The target is a NIPSNAP family containing protein from Pseudomonas.

Target sequence: MARFKTTLQAFHFLTLAGLFMPPLTAHANALDSTAAPLAQDAVYQLRIYEIFDNNKVAFHERFRDHAMRIMARHGFDIIALWETKTDRRTEFVYLIRWPDTETMRQGWVKLMADQEWSAIKEKSAAEHGAMVGQIQEKVMALTDYSRIPAGLPRP

Starting minibinder: SDEDVPPLPGETPAEREQRRRTKEGAEDMDLLIAAQQQLAEMEATGGGSDAEVQRVKDLIQSLDHKMMQ

This is the structural model for those sequences.
């Protein structure tokens, strides 16, 4: 079994412009420390949504401009988001990292209870109709030879 | 329902509504998890009629749509 250790070297940048900037090393260290404690119990939630060509632009706008920040405030750690097209349909796919299954459950409970998100969904349904069809999900454990990036910046 | 979420001392209407939504969300998530487990068992064992399997699939989709629709 190949063992891969990624060592992030701290980059010491001297500011030449005289601006007050947080040390770059603090940001790199925070990202490293966040990734390390979750490796053993982390679960990954893959969500696959059927979306429709006639209104997928509105779906992407709602997800990009609203869902991502609302999900982030409830602890969703979105790693990546994709669109794909099969012979039968267009799909929106995204991957969420969670520290454990109970945190995943609580994150979804909080999202479903979020009144801003509920209002946004009601507005989009009135304007565009249903934007999501069938939904599939896989909850997965990381293999020990997987390499996972840090994830998206939070808003 | 409102009968299942009586107001708490000092709670504002907005706080009560948030607590009601949280309770509903927790109940919906519990039902979704149970339905997914039931479907996995039916598919693994071949148990249940085609109609029963479809009813469980429909429940799962309804709850997933409630979450994202």
């Amino acid at each position: 079994m190949a063992r891969f250790k990624t060592t992030l070297q701290a980059f010491h940048f001297l500011t030449l412009a005289g601006l007050f900037m947080p040390p770059l090393t603090a940001h790199a260290n925070a990202l490293d420390s966040t990734a390390a404690p979750l490796a053993q119990d982390a679960v990954y939630q893959l969500r696959i949504y059927e979306i429709f060509d006639n209104n997928k632009v509105a779906f992407h706008e709602r997800f990009r401009d609203h869902a991502m920040r609302i999900m982030a405030r409830h602890g969703f750690d979105i790693i990546a988001l994709w669109e794909t097209k099969t012979d039968r349909r267009t799909e929106f796919v995204y991957l969420i990292r969670w520290p454990d299954t109970e945190t995943m459950r609580q994150g979804w409970v909080k999202l479903m209870a979020d009144q801003e998100w509920s209002a946004i969904k009601e507005k989009s349904a009135a304007e565009h109709g249903a934007m999501v069809g069938q939904i599939q999900e896989k909850v997965m454990a990381l293999t020990d030879y997987s390499r996972i990036p840090a994830g998206l910046p939070r808003p | 329902s409102d009968e299942d979420v009586p107001p708490l001392p000092g709670e504002t209407p907005a706080e009560r509504e948030q607590r009601r939504r949280t309770k509903e969300g927790a109940e919906d998530m519990d039902l979704l998890i149970a339905a997914q487990q039931q479907l996995a068992e039916m598919e693994a064992t071949g148990g249940g009629s085609d109609a029963e399997v479809q009813r469980v699939k429909d429940l799962i989709q309804s709850l997933d749509h409630k979450m994202m629709q």

Each binding outcome here is computed from the interface of a predicted structure, so neither structures nor outcomes are measured.

## Candidate 1

Problem: What does Gly25Ala, which adds a methyl group to the binder's first helix, do to binding?

Solution: Predicted affinity is higher, and this candidate becomes the baseline. Glycine only grazes the target's Val109 and Met112, whereas alanine rests against both. The methyl probably fills a small hydrophobic gap, and alanine's preference for helices may also help.

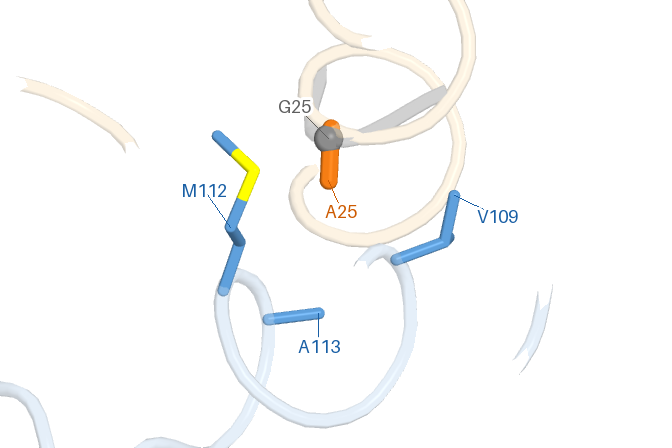
Gly25Ala is shown with the old residue in gray, the new side chain in orange, and target Val109, Met112 and Ala113 in blue. Dashes in these pictures mark polar contacts in a single prediction; the discussion ignores those that don't recur across predictions.

## Candidate 2

Problem: How does a larger hydrophobic side chain, Ala25Leu, fare at the same binder position?

Solution: Computed binding goes down sharply, so Ala25 stays. Alanine fits against target Val109 and Met112, but with leucine the binder cannot be placed reliably. The likely reason is that the gap is too shallow for a branched side chain.

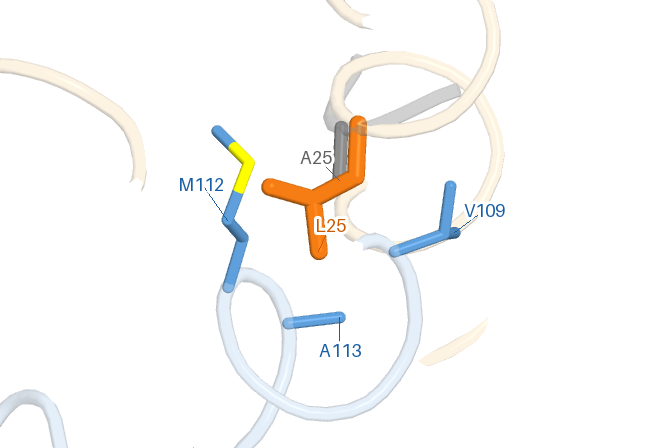
Ala25Leu is laid onto the earlier design's pose, beside target Val109, Met112 and Ala113.

## Candidate 3

Problem: What if the leucine goes one step along the binder's helix, as Ala26Leu?

Solution: Predicted affinity is about the same, and the baseline stands. Both residues lie against target Val109. The binder shifts, and its Gln69 gains a hydrogen bond to the backbone of target Met131, with no net benefit.

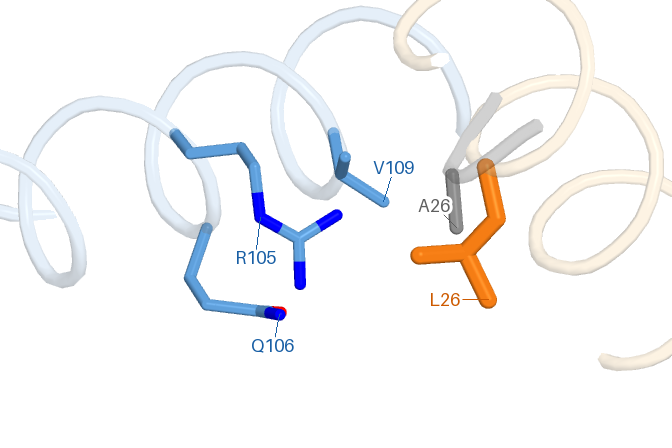
Ala26Leu appears with target Arg105, Gln106 and Val109.

## Candidate 4

Problem: Does an unbranched, flexible side chain, Ala26Met, behave differently there?

Solution: Computed binding holds level, and the mutation is dropped. Methionine meets target Val109 as alanine does and finds no further partner, which suggests that its extra length goes unused.

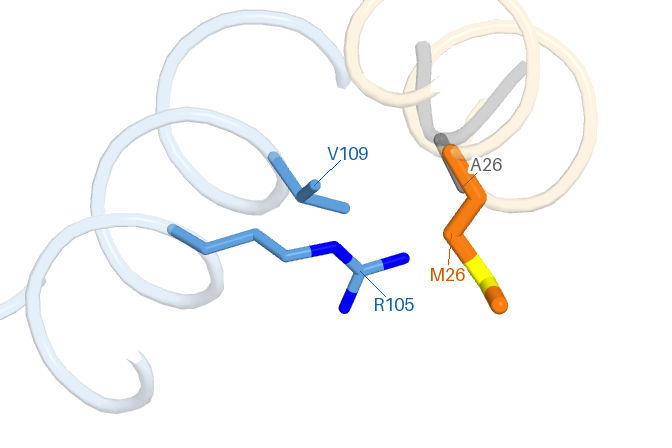
Ala26Met is drawn beside target Arg105 and Val109.

## Candidate 5

Problem: What comes of Ala14Leu, near the beginning of the binder's first helix?

Solution: The candidate roughly ties with the baseline in silico and is set aside. Either side chain only brushes target Gln115, so this position seems too peripheral for added bulk to matter.

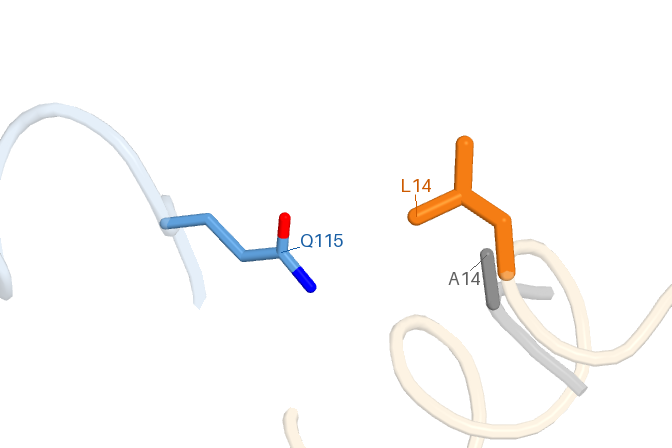
Ala14Leu is shown near target Gln115.

## Candidate 6

Problem: Met67Phe puts an aromatic ring near the end of the binder's second helix. How does the prediction respond?

Solution: Predicted affinity is essentially unchanged, and the baseline keeps methionine. Both side chains lean on target Trp108 and Met112, and Phe67 also makes a backbone hydrogen bond to target Lys121. The ring appears to fit without improving the packing.

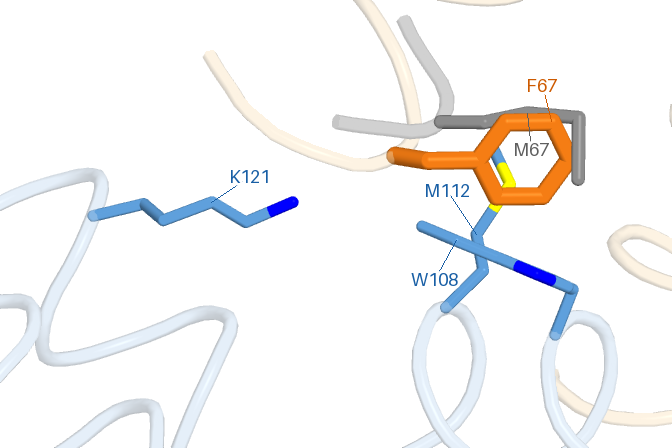
Met67Phe appears with target Trp108, Met112 and Lys121.

## Candidate 7

Problem: What happens when Ala25Arg brings a long, positively charged side chain into the binder's first helix?

Solution: The candidate is predicted to bind far more weakly and is discarded. Where alanine nestles against target Val109 and Met112, arginine yields no dependable bound arrangement. Both its size and its charge are plausible liabilities on this nonpolar patch.

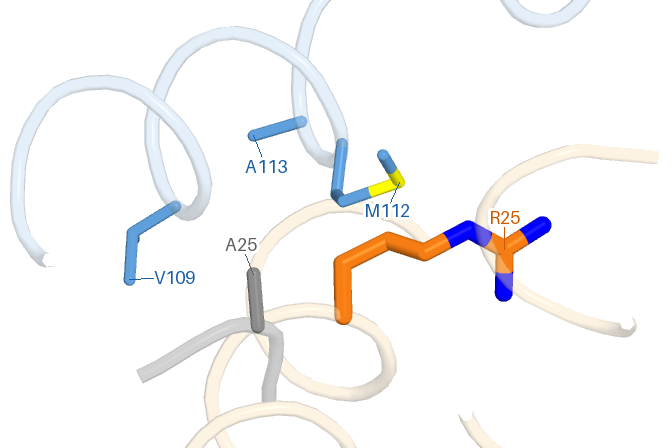
Ala25Arg is drawn with target Val109, Met112 and Ala113.

## Candidate 8

Problem: And a positive charge one helical turn earlier in the binder, Thr22Lys?

Solution: Computed binding goes down, so Thr22 remains. Threonine and lysine each make only glancing contact with target Val109 and Ala113, and the contacts do not explain the loss.

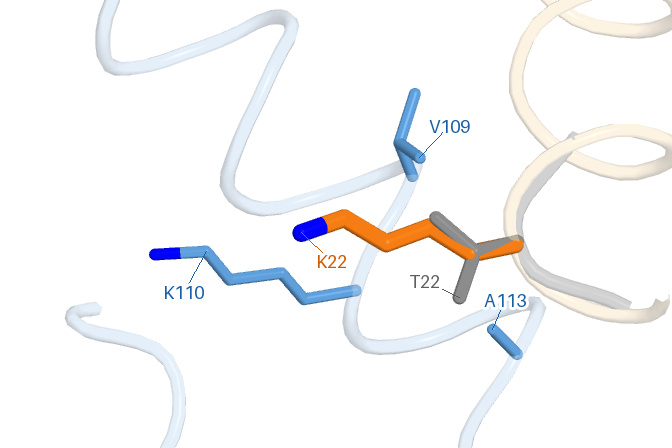
Thr22Lys is shown beside target Val109, Lys110 and Ala113.

## Candidate 9

Problem: Gln69Asn shortens the binder's C-terminal side chain by one methylene and keeps its amide. Does that matter?

Solution: This candidate outperforms the baseline in silico and replaces it. In the previous baseline, glutamine merely skims target Arg62, Lys121 and Val132. Asparagine settles against Ala130 and Val132 in a target loop and hydrogen-bonds to that loop's backbone at Met131 and Val132. Binder Met68 also gains contact with target Val132. The shorter side chain probably holds its amide at a better distance from the loop, with less flexibility to lose on binding.

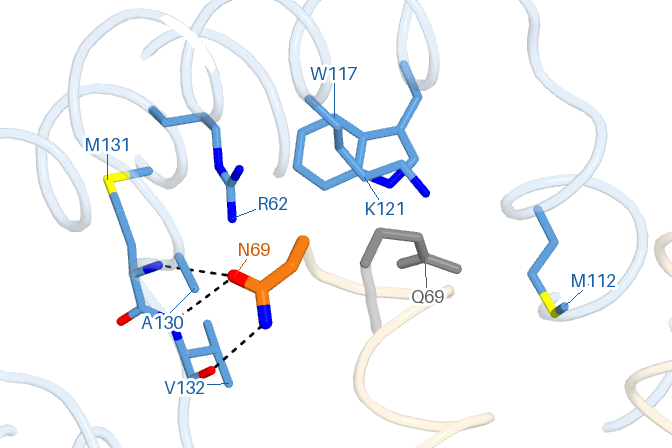
Gln69Asn appears among target residues including Lys121, Ala130, Met131 and Val132.

## Candidate 10

Problem: How does a neutral amide do in the binder's first helix, as Ala25Gln?

Solution: Predicted affinity is much lower, and alanine is retained. In this baseline Ala25 touches target Val109, Met112 and Ala113, while the glutamine candidate has no trustworthy placement. Since glutamine is uncharged, size looks like the difficulty it shares with leucine and arginine.

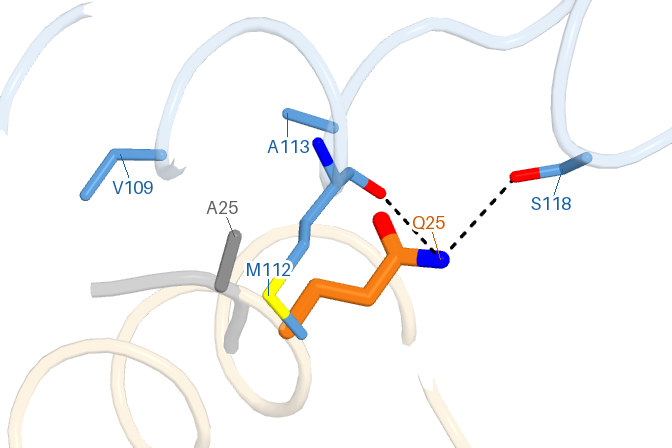
Ala25Gln is drawn with target Val109, Met112, Ala113 and Ser118.

## Candidate 11

Problem: What is the effect of Gln37His, farther along the binder's first helix?

Solution: Computed binding stays about where it was, as does the baseline. Neither residue keeps a consistent contact with the target, so the imidazole ring presumably has nothing to engage.

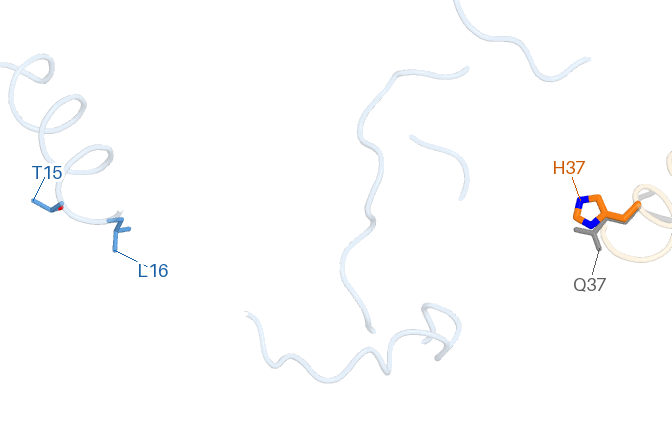
Gln37His is shown with target Thr15 and Leu16.

## Candidate 12

Problem: Asp28Ile trades a negative charge for a hydrophobic side chain in the binder's first helix. Which way does binding move, if at all?

Solution: Predicted affinity hardly moves, and Asp28 stays. Both residues sit against target Met112. Elsewhere, binder Met29, Gln61 and His65 gain contacts with target Met112, Ile135 and Val132, respectively. Binder Ala25 and Met29 lose theirs with target Ala113 and Trp108, and the backbone of binder Lys66 loses its hydrogen bond to target Lys121. These changes may simply cancel.

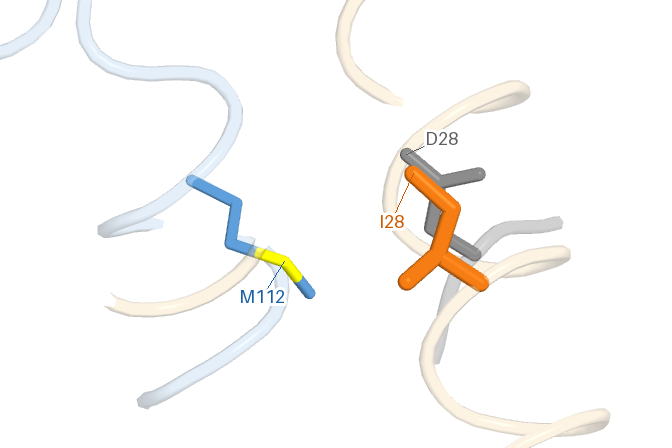
Asp28Ile appears next to target Met112.

## Candidate 13

Problem: What if the binder keeps that charge on a longer side chain, with Asp28Glu?

Solution: The candidate is predicted to bind about as tightly as the baseline and is not adopted. Contact with target Met112 persists, binder Arg21 gains a hydrogen bond to the backbone of target Ala113, and binder Met68 reaches target Met71. Position 28 seems tolerant of quite different chemistries.

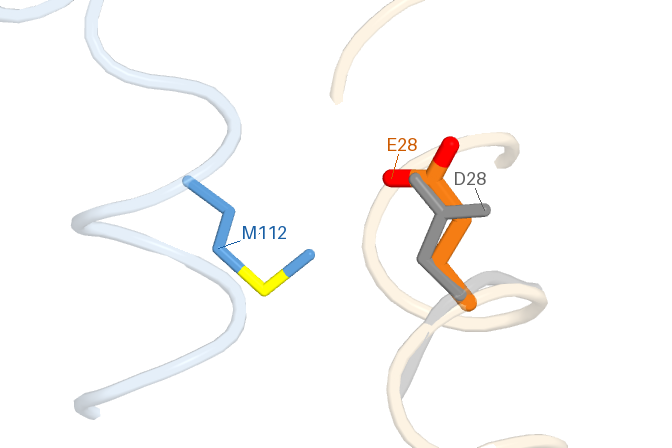
Asp28Glu is drawn beside target Met112.

## Candidate 14

Problem: Methionine is hydrophobic and bends readily. How does Ala25Met fare in the binder?

Solution: It underperforms in silico by a wide margin, leaving the baseline in place. Methionine contacts the same target residues as alanine, namely Val109, Met112 and Ala113, so its partners alone do not explain the drop. Together with the other substitutions here, the result suggests that a long side chain prevents the binder's helix from seating closely.

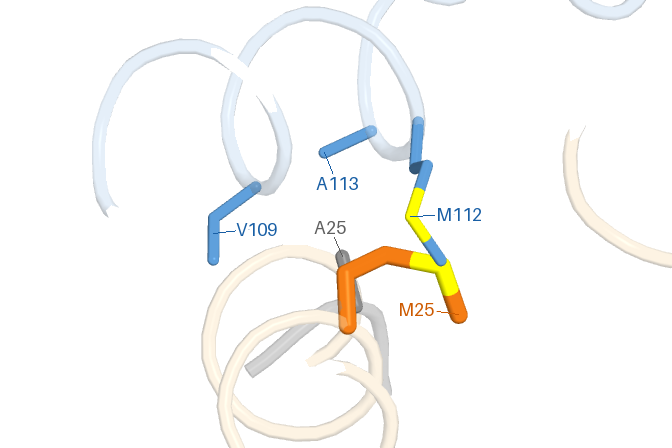
Ala25Met is shown with target Val109, Met112 and Ala113.

## Candidate 15

Problem: What does a negative charge at the neighboring binder position, Ala26Glu, bring?

Solution: Computed binding is effectively unchanged, and Ala26 is kept. Glutamate lies against target Val109, as alanine, leucine and methionine do. This position probably sits at the rim of the interface, where longer side chains can extend into solvent.

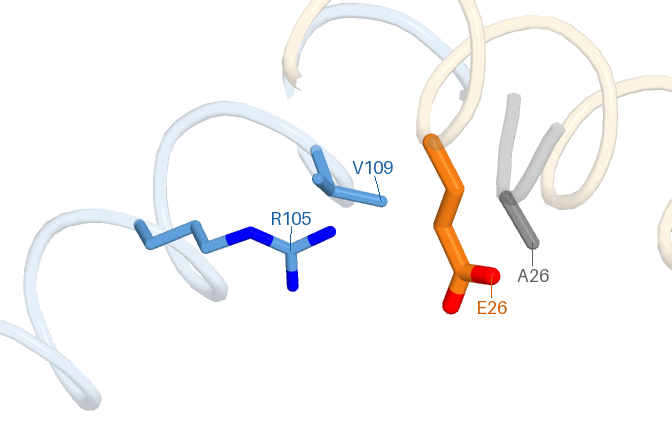
Ala26Glu appears with target Arg105 and Val109.

## Candidate 16

Problem: Gln36Val replaces an amide in the binder's first helix with a short, branched hydrocarbon. What follows?

Solution: Predicted affinity is lower, so glutamine stays. In the baseline it lightly touches target Glu137, whereas valine rests on target His12. Valine's side chain cannot hydrogen-bond to glutamate and is less suited to a helix, and either cost might outweigh the new contact.

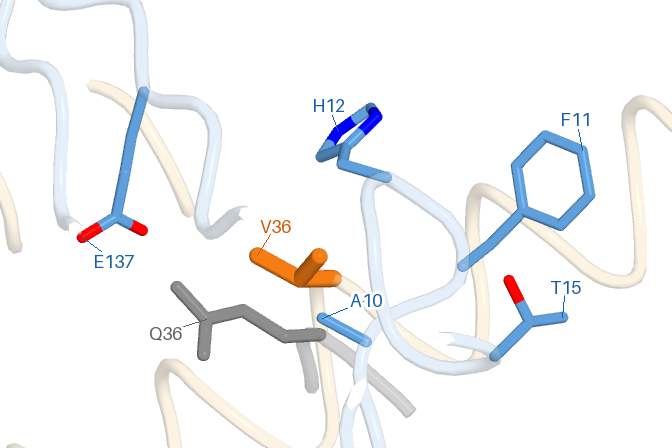
Gln36Val is drawn with target Ala10, Phe11, His12, Thr15 and Glu137.

## Candidate 17

Problem: What happens when Asp64Tyr exchanges a carboxylate for an aromatic ring in the binder's second helix?

Solution: Computed binding goes up, and Tyr64 joins the baseline. Aspartate forms a salt bridge with target Arg47 and touches target Ile135. Tyrosine gives up the salt bridge and lies across Ile135 and Glu137 on a target strand. Covering more of that strand may be worth more than the charge pair.

The surroundings adjust too. Binder Met29 gains contact with target Met112, and binder His65 with target Val132 and Ile135. Binder Ala25 loses target Ala113, and the backbones of binder Lys66 and Met67 lose their hydrogen bonds to target Lys121.

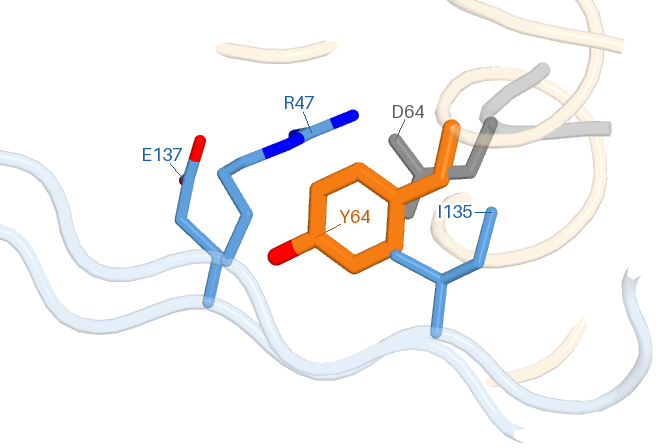
Asp64Tyr is shown beside target Arg47, Ile135 and Glu137.

## Candidate 18

Problem: Met67Gln makes a side chain in the binder's second helix polar while keeping a similar length. What is the result?

Solution: The candidate is predicted to bind more tightly and becomes the baseline. Methionine presses against target Arg47, Trp108 and Met112. Glutamine keeps the latter two contacts, hydrogen-bonds to Arg47 and adds a backbone hydrogen bond to target Trp117. Its amide plausibly gives the arginine a polar partner in place of the binder's former Asp64, although the mutation is not tested without Tyr64.

Binder Tyr64 also gains a hydrogen bond to target Glu137, and binder Ala25 and Lys66 recover their contacts with target Ala113 and Lys121. Packing is lost between binder Met29 and target Met112, and between binder His65 and target Val132 and Gly133.

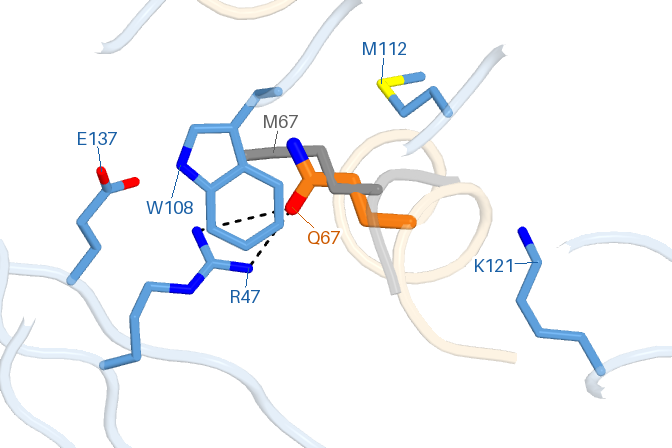
Met67Gln appears with target Arg47, Trp108, Met112, Lys121 and Glu137.

## What the target wants

The best design carries Gly25Ala+Asp64Tyr+Met67Gln+Gln69Asn. Its predicted affinity is far higher than that of the starting design, and its interface is modelled with confidence.

Final sequence: SDEDVPPLPGETPAEREQRRRTKEAAEDMDLLIAAQQQLAEMEATGGGSDAEVQRVKDLIQSLYHKQMN

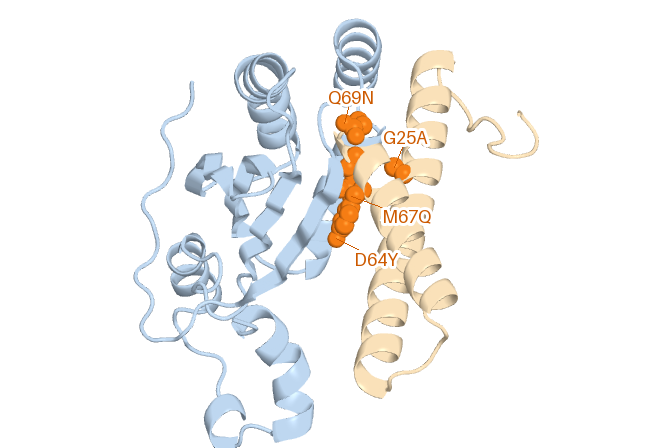
The final complex shows the target in pale blue and the binder in pale orange, with side chains that differ from the start as orange spheres.

On the binder's first helix, the predictions favor alanine at position 25, facing target Val109, Met112 and Ala113. Glycine appears too small, and every larger residue tried sharply lowers computed binding. Nearby, binder Met29 covers target Trp108 and Val109, binder Asp30 forms a salt bridge with target Arg105, and binder Gln18 and Arg21 supply hydrogen bonds, though none of these four is tested by mutation.

Toward the binder's C terminus, the predictions favor side chains that combine packing with hydrogen bonding: tyrosine at 64 over target Ile135 and Glu137, glutamine at 67 for target Arg47, and the short amide of asparagine at 69 for the target backbone at Met131 and Val132. Binder Met68, also untested, appears to be a hydrophobic anchor among target Tyr49, Phe63, Met71, Trp117 and Ile135.

The substitutions tried at binder positions 14, 26, 28 and 37 offer no predicted gain. The predictions favor avoiding lysine at 22, valine at 36 and, above all, bulk at 25.